Engineer: The target is a DUF4176 domain-containing protein from Bacillales.

Target: MNEQFQSRSIDKGNDLLPIGTVLKIDGVEPFIMIYGRKQNQVDGDGKMWDYVGCPYPQGHLSTNTNLFFQHEDIAEVVFKGFETEGELAFRKELDRLLATKDV

Starting nanobody: DVQLVESGGGLVQAGGSLRLSCAASGFTFSDYWMYWGRQAPGKGREWVSGIMSDGLVTAYASSVKGRFTISRDNAKNTLYLQMNNLKPEDTALYYCARSISLSPFGEGIDYWGQGTQVTVSS

Modelled complex:
């Protein structure tokens, strides 16, 4: 590995990552970009997923170019998505809404 | 009715190669992630590999990464597993699988094939 050209390691932390984050999942190729968070798969078993992503750099080419994964699946954050006050506020709103769905 | 039929297993010496096939019918193959799993004697089923419906994303268990290659041909409704540098530890019944989940790790499997036996001699 040529360390001279590696990006700096980004700690994924314990909080949800922002939309637009590009990441690596161990054993999975290619890199994955996040475009949705805290969602159920349509026609799935009702399981709540932390993230919806698509392959990077290919993007969401069709209705079938998406995948669901959990925060714990993430091995490395390659690029952290843009964080604004609005993004941070929405992150809290997602947590609030999910807490009210647990009955 | 959904059918998944595996073939291509057999007896092979350590270091050898095999290519497994899984013929799919009874559903729109190109809409689903597909998976390979395996079950060694006296053990539970183990996820081996998965592939996105259009083939752009592949996933591998650490024990097979670099040796196994998953692929699919949506025009032929067929899933493949190319197995190279086979080891005695790879001896297992290999299963083709479909899931309702769009997860690389084979969560929510709703159909399994009957399996094809792979035996690797030392």
């Amino acid at each position: 590995m040529n360390e001279q050209f590696q990006s700096r390691s980004i700690d994924k932390g314990n909080d949800l990552l922002p939309i637009g984050t590009v990441l690596k999942i161990d054993g999975v190729e290619p890199f994955i970009m996040i475009y949705g968070r805290k969602q159920n798969q349509v026609d799935g078993d009702g399981k709540m997923w932390d993230y919806v992503g698509c392959p990077y750099p290919q993007g969401h080419l069709s209705t079938n170019t998406n995948l669901f994964f959990q925060h714990e699946d993430i091995a490395e954050v390659v690029f952290k998505g843009f964080e604004t006050e609005g993004e941070l506020a929405f992150r809290k709103e997602l947590d609030r809404l999910l807490a009210t769905k647990d009955v | 009715d959904v059918q998944l039929v595996e073939s291509g297993g057999g007896l092979v010496q350590a270091g050898g190669s095999l290519r497994l096939s899984c013929a799919a019918s009874g559903f729109t193959f190109s809409d689903y992630w597909m998976y390979w799993g395996r079950q060694a004697p006296g053990k539970g089923r183990e996820w081996v590999s998965g592939i996105m419906s259009d083939g752009l994303v592949t996933a591998y268990a650490s024990s097979v990464k670099g040796r196994f290659t998953i692929s699919r041909d949506n025009a032929k409704n067929t899933l493949y597993l190319q197995m190279n540098n086979l080891k005695p530890e790879d001896t297992a019944l290999y299963y083709c699988a479909r899931s309702i989940s769009l997860s690389p790790f084979g969560e929510g499997i709703d159909y399994w094939g009957q399996g094809t036996q792979v035996t690797v001699s030392s």

Analyst: All the structures and outcomes here are computed predictions, untested by experiment.

Engineer: Numbering sequentially along each chain, what does M52→T in the binder's CDR2 do?

Analyst: It is expected to reduce affinity sharply. The methionine lies against target T65, N66 and L67, and with threonine no reliable complex is predicted. A short, branched side chain probably cannot reach across that stretch. The starting design remains the reference, our best so far.

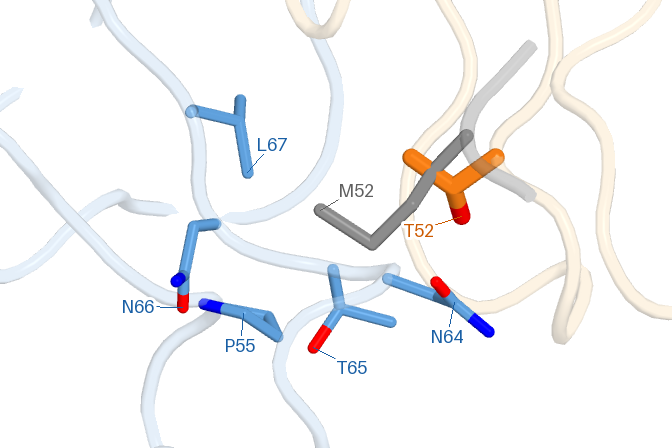
M52→T with target P55, N64, T65, N66 and L67, showing the old side chain in gray, the new in orange and the target's residues in blue. Here and below, any dashes link polar atoms that lie close in one sampled model; a bond that most other predictions lack is treated as absent in the text.

Engineer: What about F105→R in CDR3?

Analyst: Predicted affinity is about the same, so the reference stays. The phenylalanine rests on target I25, V28 and D73, whereas arginine only grazes I25 and D73. Binder D31 and S53 lose their hydrogen bonds to target N64, but new packing of binder M52 on target P55 and binder S53 on N64 may compensate.

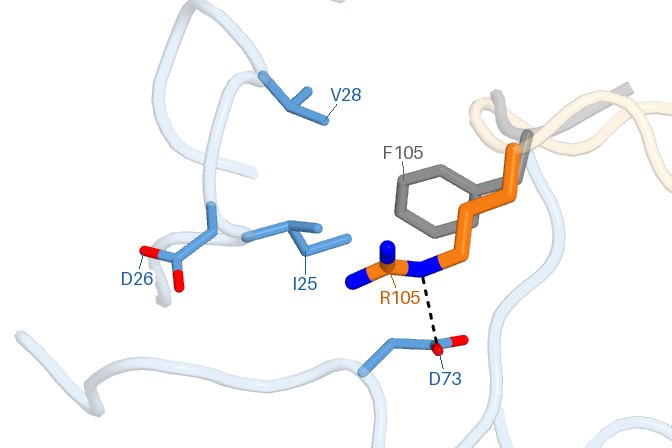
F105→R beside target I25, D26, V28 and D73.

Engineer: And D31→T in CDR1, T58→K in CDR2 and S103→N in CDR3?

Analyst: Together they are expected to enhance affinity, and this variant becomes the reference. Asparagine 103 keeps serine's contact with target W49 and adds a hydrogen bond to the backbone of target F68. Threonine 31 merely brushes target N64, where aspartate made a hydrogen bond, and position 58 keeps its backbone bond to target E29. The longer reach of the amide at 103 is a plausible cause, though it is not isolated.

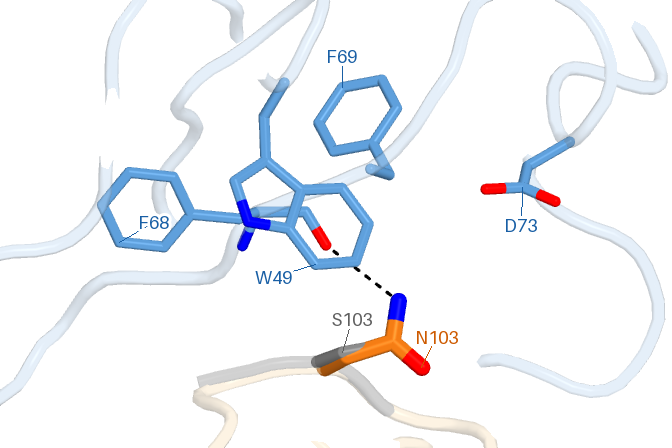
S103→N with target W49, F68, F69 and D73.

Engineer: How do T31→D, S53→G and F105→G fare?

Analyst: The variant is expected to reduce affinity and is dropped. Position 31 stays marginal, but the glycines remove binder S53's hydrogen bond to the target N64 backbone and the ring's packing on target I25, V28 and D73. Either loss could matter, as could looser loops.

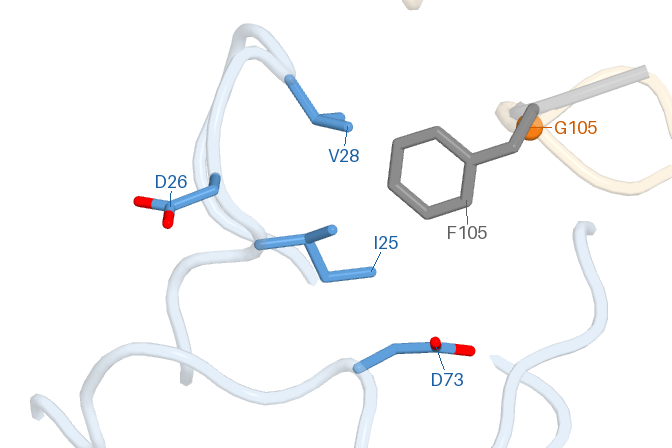
F105→G near target I25, D26, V28 and D73.

Engineer: Suppose we combine M52→Q, D54→N, L102→F and E107→G.

Analyst: Expected affinity hardly moves, and none is kept. In CDR2, glutamine 52 hydrogen-bonds to the backbone of target N64, T65 and N66, suggesting that a long polar side chain can stand in for methionine. Position 54 switches its hydrogen bond from target T65 to the N64 backbone. In CDR3, phenylalanine 102 adds contact with target N66, while glycine 107 gives up a salt bridge to target K47 and packing on W49. Binder V57 also leaves target P30 and I32, so gains and losses may cancel.

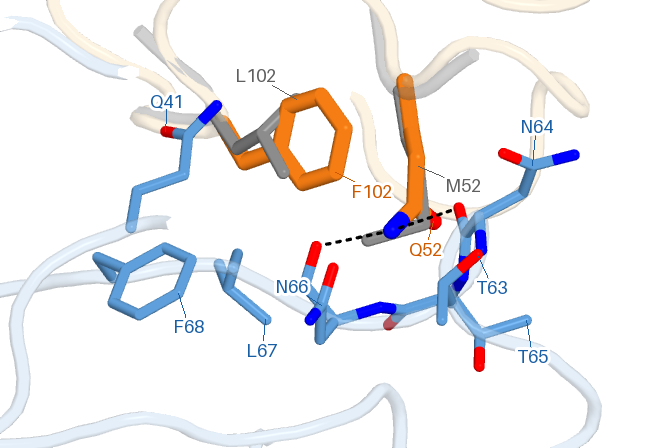
L102→F and M52→Q with target Q41 and T63 through F68.

Engineer: What happens with M52→S, V57→K, S101→N and L102→Q?

Analyst: A large loss of affinity is predicted, so the reference holds. There is no dependable structure to interpret. Serine shortens position 52, as threonine did, and lysine puts a charge where valine met the nonpolar target P30, I32 and P55. Both are suspects only.

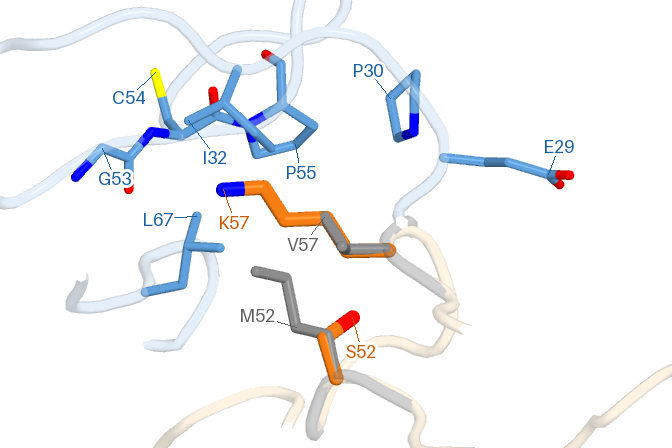
V57→K and M52→S, laid onto the earlier design's pose, with target residues including P30, I32, P55 and L67.

Engineer: And V57→L alone?

Analyst: That mutation is expected to reduce affinity, and valine stays. Leucine keeps target P30 and I32 and reaches V28 and L67, while binder L102 gains target N66. However, binder positions 56 and 57 both lose target P55. The contacts do not clearly explain the net loss.

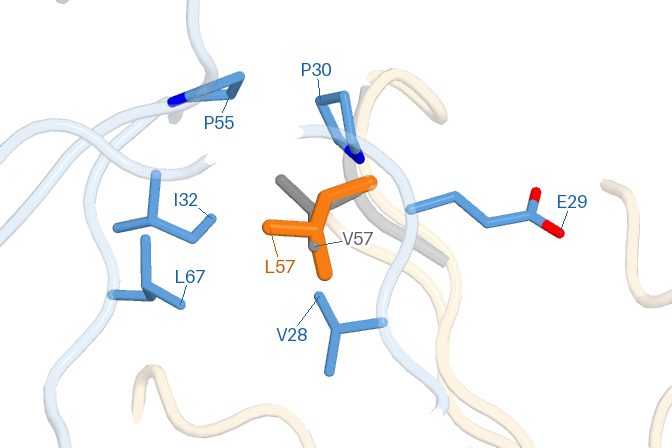
V57→L among target V28, E29, P30, I32, P55 and L67.

Engineer: What about its neighbour, L56→I?

Analyst: No real change in affinity is expected, and leucine is retained. Both isomers sit against target P55 and Q58, so this spot seems indifferent to where the side chain branches.

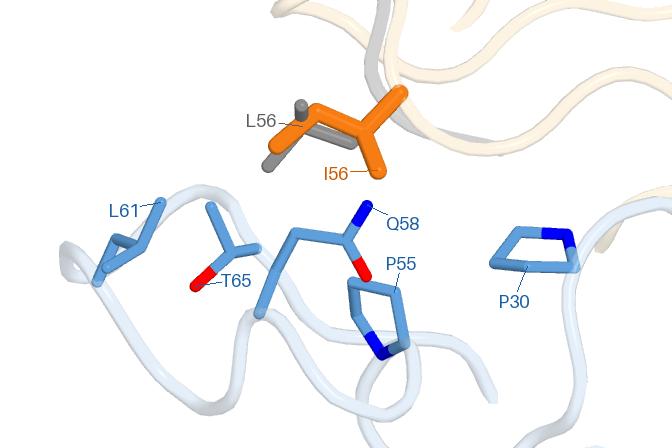
L56→I with target P30, P55, Q58, L61 and T65.

Engineer: How does CDR3 take N103→W, F105→N and E107→Q?

Analyst: They are expected to reduce affinity greatly and are discarded. Tryptophan 103 leaves target W49 and F68 for I25, V28 and L67, partly where binder F105 used to sit. The new residues at 105 and 107 make only glancing contact, and the salt bridge to target K47 disappears. Binder L102 also loses its backbone bonds to target Q41 and F68, which suggests the loop is unseated.

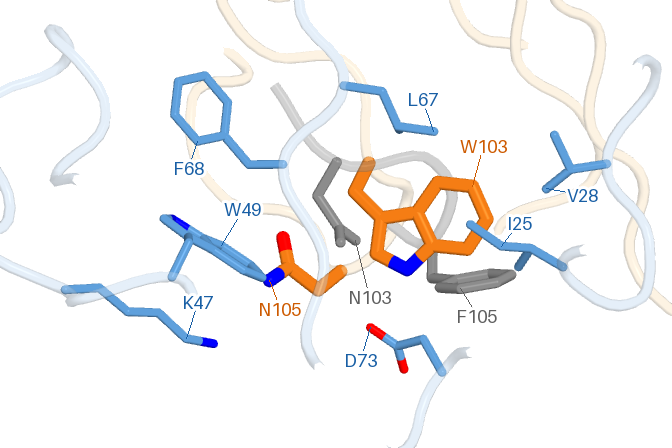
N103→W and F105→N with target I25, V28, K47, W49, L67, F68 and D73.

Engineer: What of K58→T, L102→P and F105→R?

Analyst: Modelled affinity stays about level, leaving the reference in place. Position 58 bonds to target E29 through its backbone with either side chain. Proline 102, which has no backbone NH, loses the bond to target Q41 but keeps the one to F68. Arginine 105 trades the ring's packing for a hydrogen bond to the target D26 backbone. Binder N103 loses its bond to target F68, perhaps offset by binder W33 bonding to the target N66 backbone.

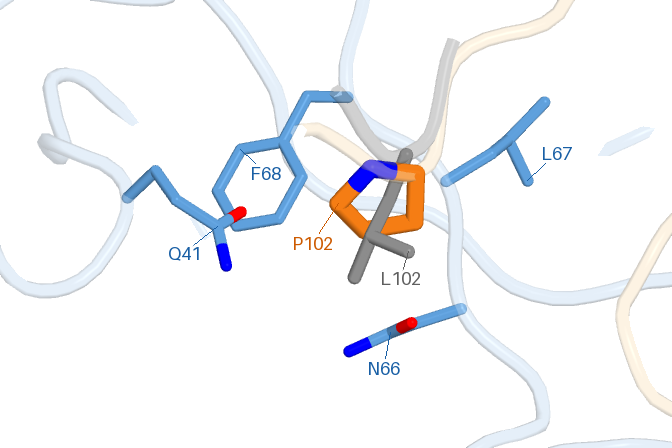
L102→P beside target Q41, N66, L67 and F68.

Engineer: And P104→N by itself?

Analyst: Predicted affinity falls steeply, so proline stays. It nestles against target V28 and L67, while asparagine retains only L67. Binder I100 and N103 lose their hydrogen bonds to target Q41 and F68, respectively, although binder S101 gains one to Q41. Proline probably both fits this nonpolar patch and holds CDR3 in shape.

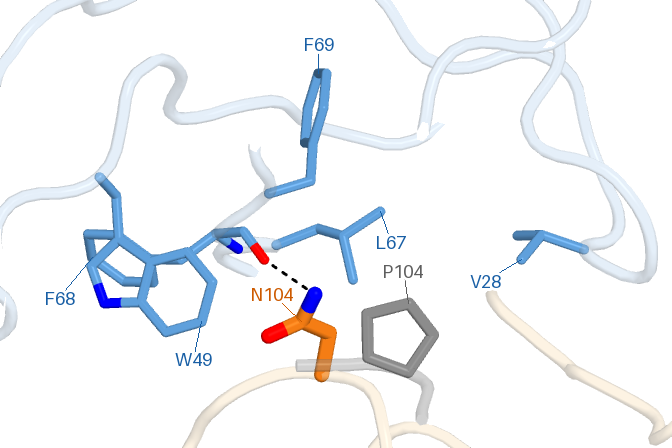
P104→N with target V28, W49, L67, F68 and F69.

Engineer: What comes of V57→I, I100→G, F105→R and E107→G?

Analyst: This set is expected to reduce affinity severely and is not adopted. No trustworthy pose emerges, so contacts cannot explain it. Arginine 105 and glycine 107 each appear in a neutral variant, but weakening both sites while adding flexibility at 100 may be too much. Isoleucine 57 could also contribute.

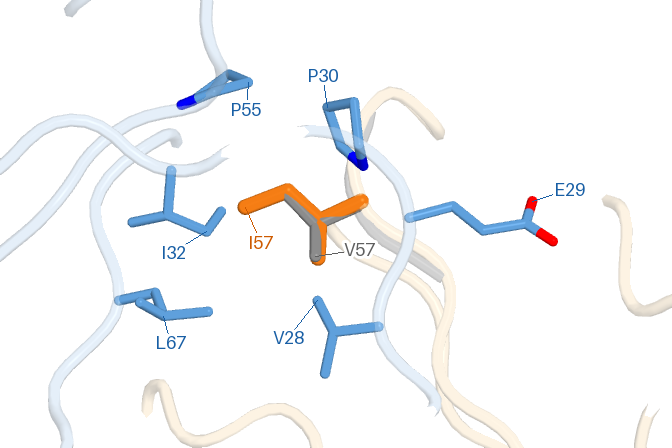
V57→I among target V28, E29, P30, I32, P55 and L67.

Engineer: How about T31→N, W33→S, I100→V and F105→S?

Analyst: Lower affinity is expected, and the reference is unchanged. The serines give up aromatic packing, on target L67 for position 33 and on target I25, V28 and D73 for 105. Valine 100 meets target V42 and D43, but binder 100 and 102 both lose their backbone bonds to target Q41. Position 31 remains peripheral. The missing rings and the release of Q41 are both plausible causes.

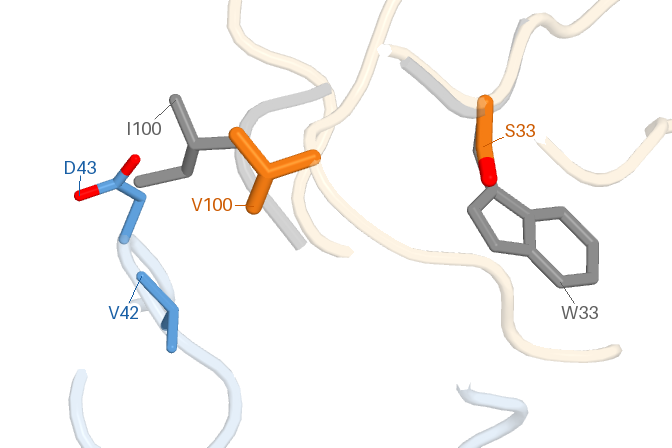
I100→V and W33→S, with the old binder laid onto the new pose, near target V42 and D43.

Engineer: What do S30→L, S53→Y, V57→W and L102→S give?

Analyst: Much weaker predicted binding, so they are set aside. No reliable arrangement is found for the complex. Large rings may crowd the places where binder S53 bonds to target N64 and binder V57 meets target P30, I32 and P55, but the mutations cannot be separated.

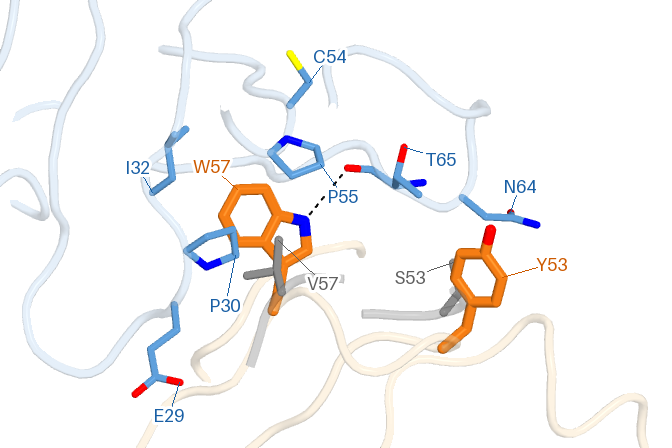
V57→W and S53→Y with target E29, P30, I32, C54, P55, N64 and T65.

Engineer: And D54→N, V57→L, S101→R and L102→N?

Analyst: This combination is expected to enhance affinity and becomes the reference. Where serine 101 only skimmed target Q41, arginine lies along target D45, K47 and W49, forming a salt bridge with D45 but approaching K47's like charge. Asparagine 102 preserves leucine's packing and backbone bonds and adds hydrogen bonds to target Q41 and N66. Position 54 loses its bond to target T65, and leucine 57 makes the same contacts as in its unfavorable solo variant. That points to the CDR3 mutations as the likely source of the gain.

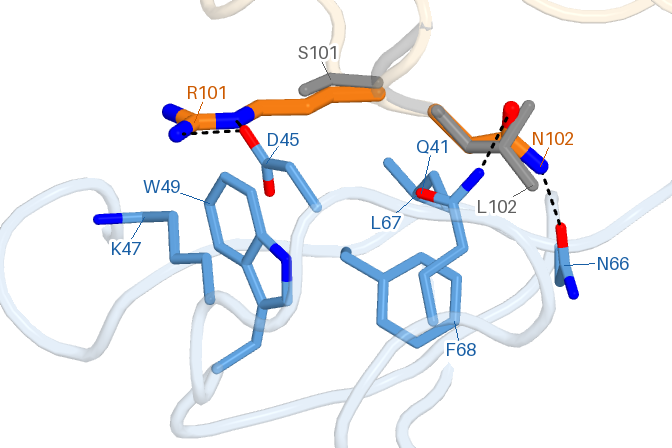
L102→N and S101→R with target Q41, D45, K47, W49, N66, L67 and F68.

Engineer: From there, what does R101→V do?

Analyst: It is expected to enhance affinity further and is kept. Valine still rests on target D45 and W49, although the salt bridge goes, as do binder I100's contact with D45 and binder N102's side-chain bond to target Q41. Avoiding repulsion from target K47 with a compact, less flexible side chain may outweigh those losses.

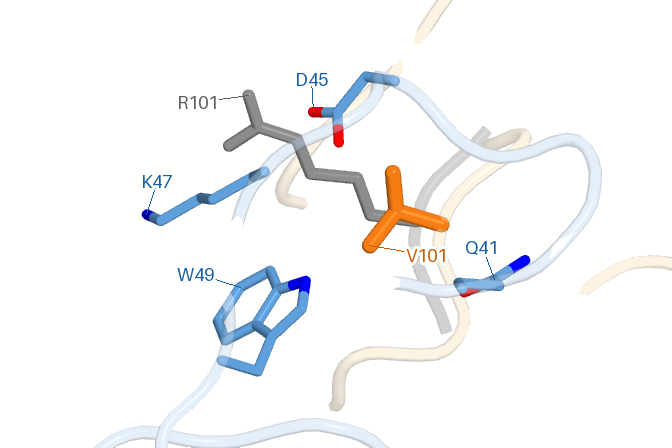
R101→V beside target Q41, D45, K47 and W49.

Engineer: Which design is best overall?

Analyst: That one, with predicted affinity far above the start. It carries D31→T, D54→N, V57→L, T58→K, S101→V, L102→N and S103→N.

Final sequence: DVQLVESGGGLVQAGGSLRLSCAASGFTFSTYWMYWGRQAPGKGREWVSGIMSNGLLKAYASSVKGRFTISRDNAKNTLYLQMNNLKPEDTALYYCARSIVNNPFGEGIDYWGQGTQVTVSS

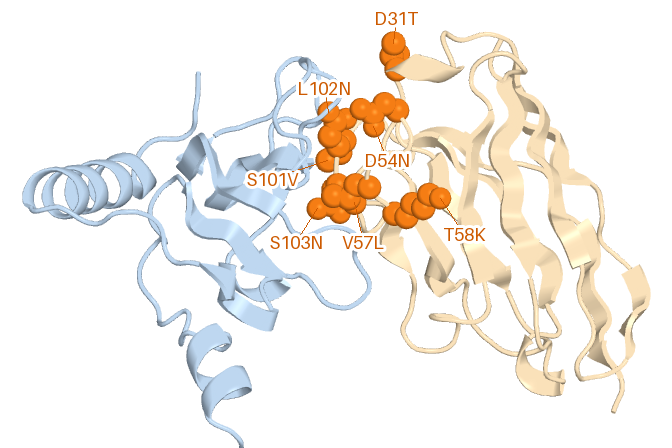
The whole final complex, with the target pale blue, the binder pale orange and side chains that differ from the start as orange spheres.

Engineer: So what does this target want from a binder?

Analyst: The predictions favor an interface carried by CDR2 and CDR3. Single mutations support a long side chain at binder 52 against target T65 and N66, proline at 104 against target V28 and L67, and valine over arginine at 101 beside target D45 and W49.

Combined mutations suggest, less firmly, asparagines at binder 102 and 103 to bond with target N66 and F68, serine at 53 for the target N64 backbone, and tryptophan at 33 on target L67. Aliphatic residues suit binder 56 and 57, while the backbone at 58, 60, 100 and 102 bonds to target E29, G27, Q41 and F68. Binder F105 and E107 supply packing and a salt bridge, though each can be replaced in some settings.

The predictions disfavor shortening 52 or swapping proline 104 for asparagine, along with combinations that put charge or a large ring at 57, a small residue at 105, or bulk at 53 or 103.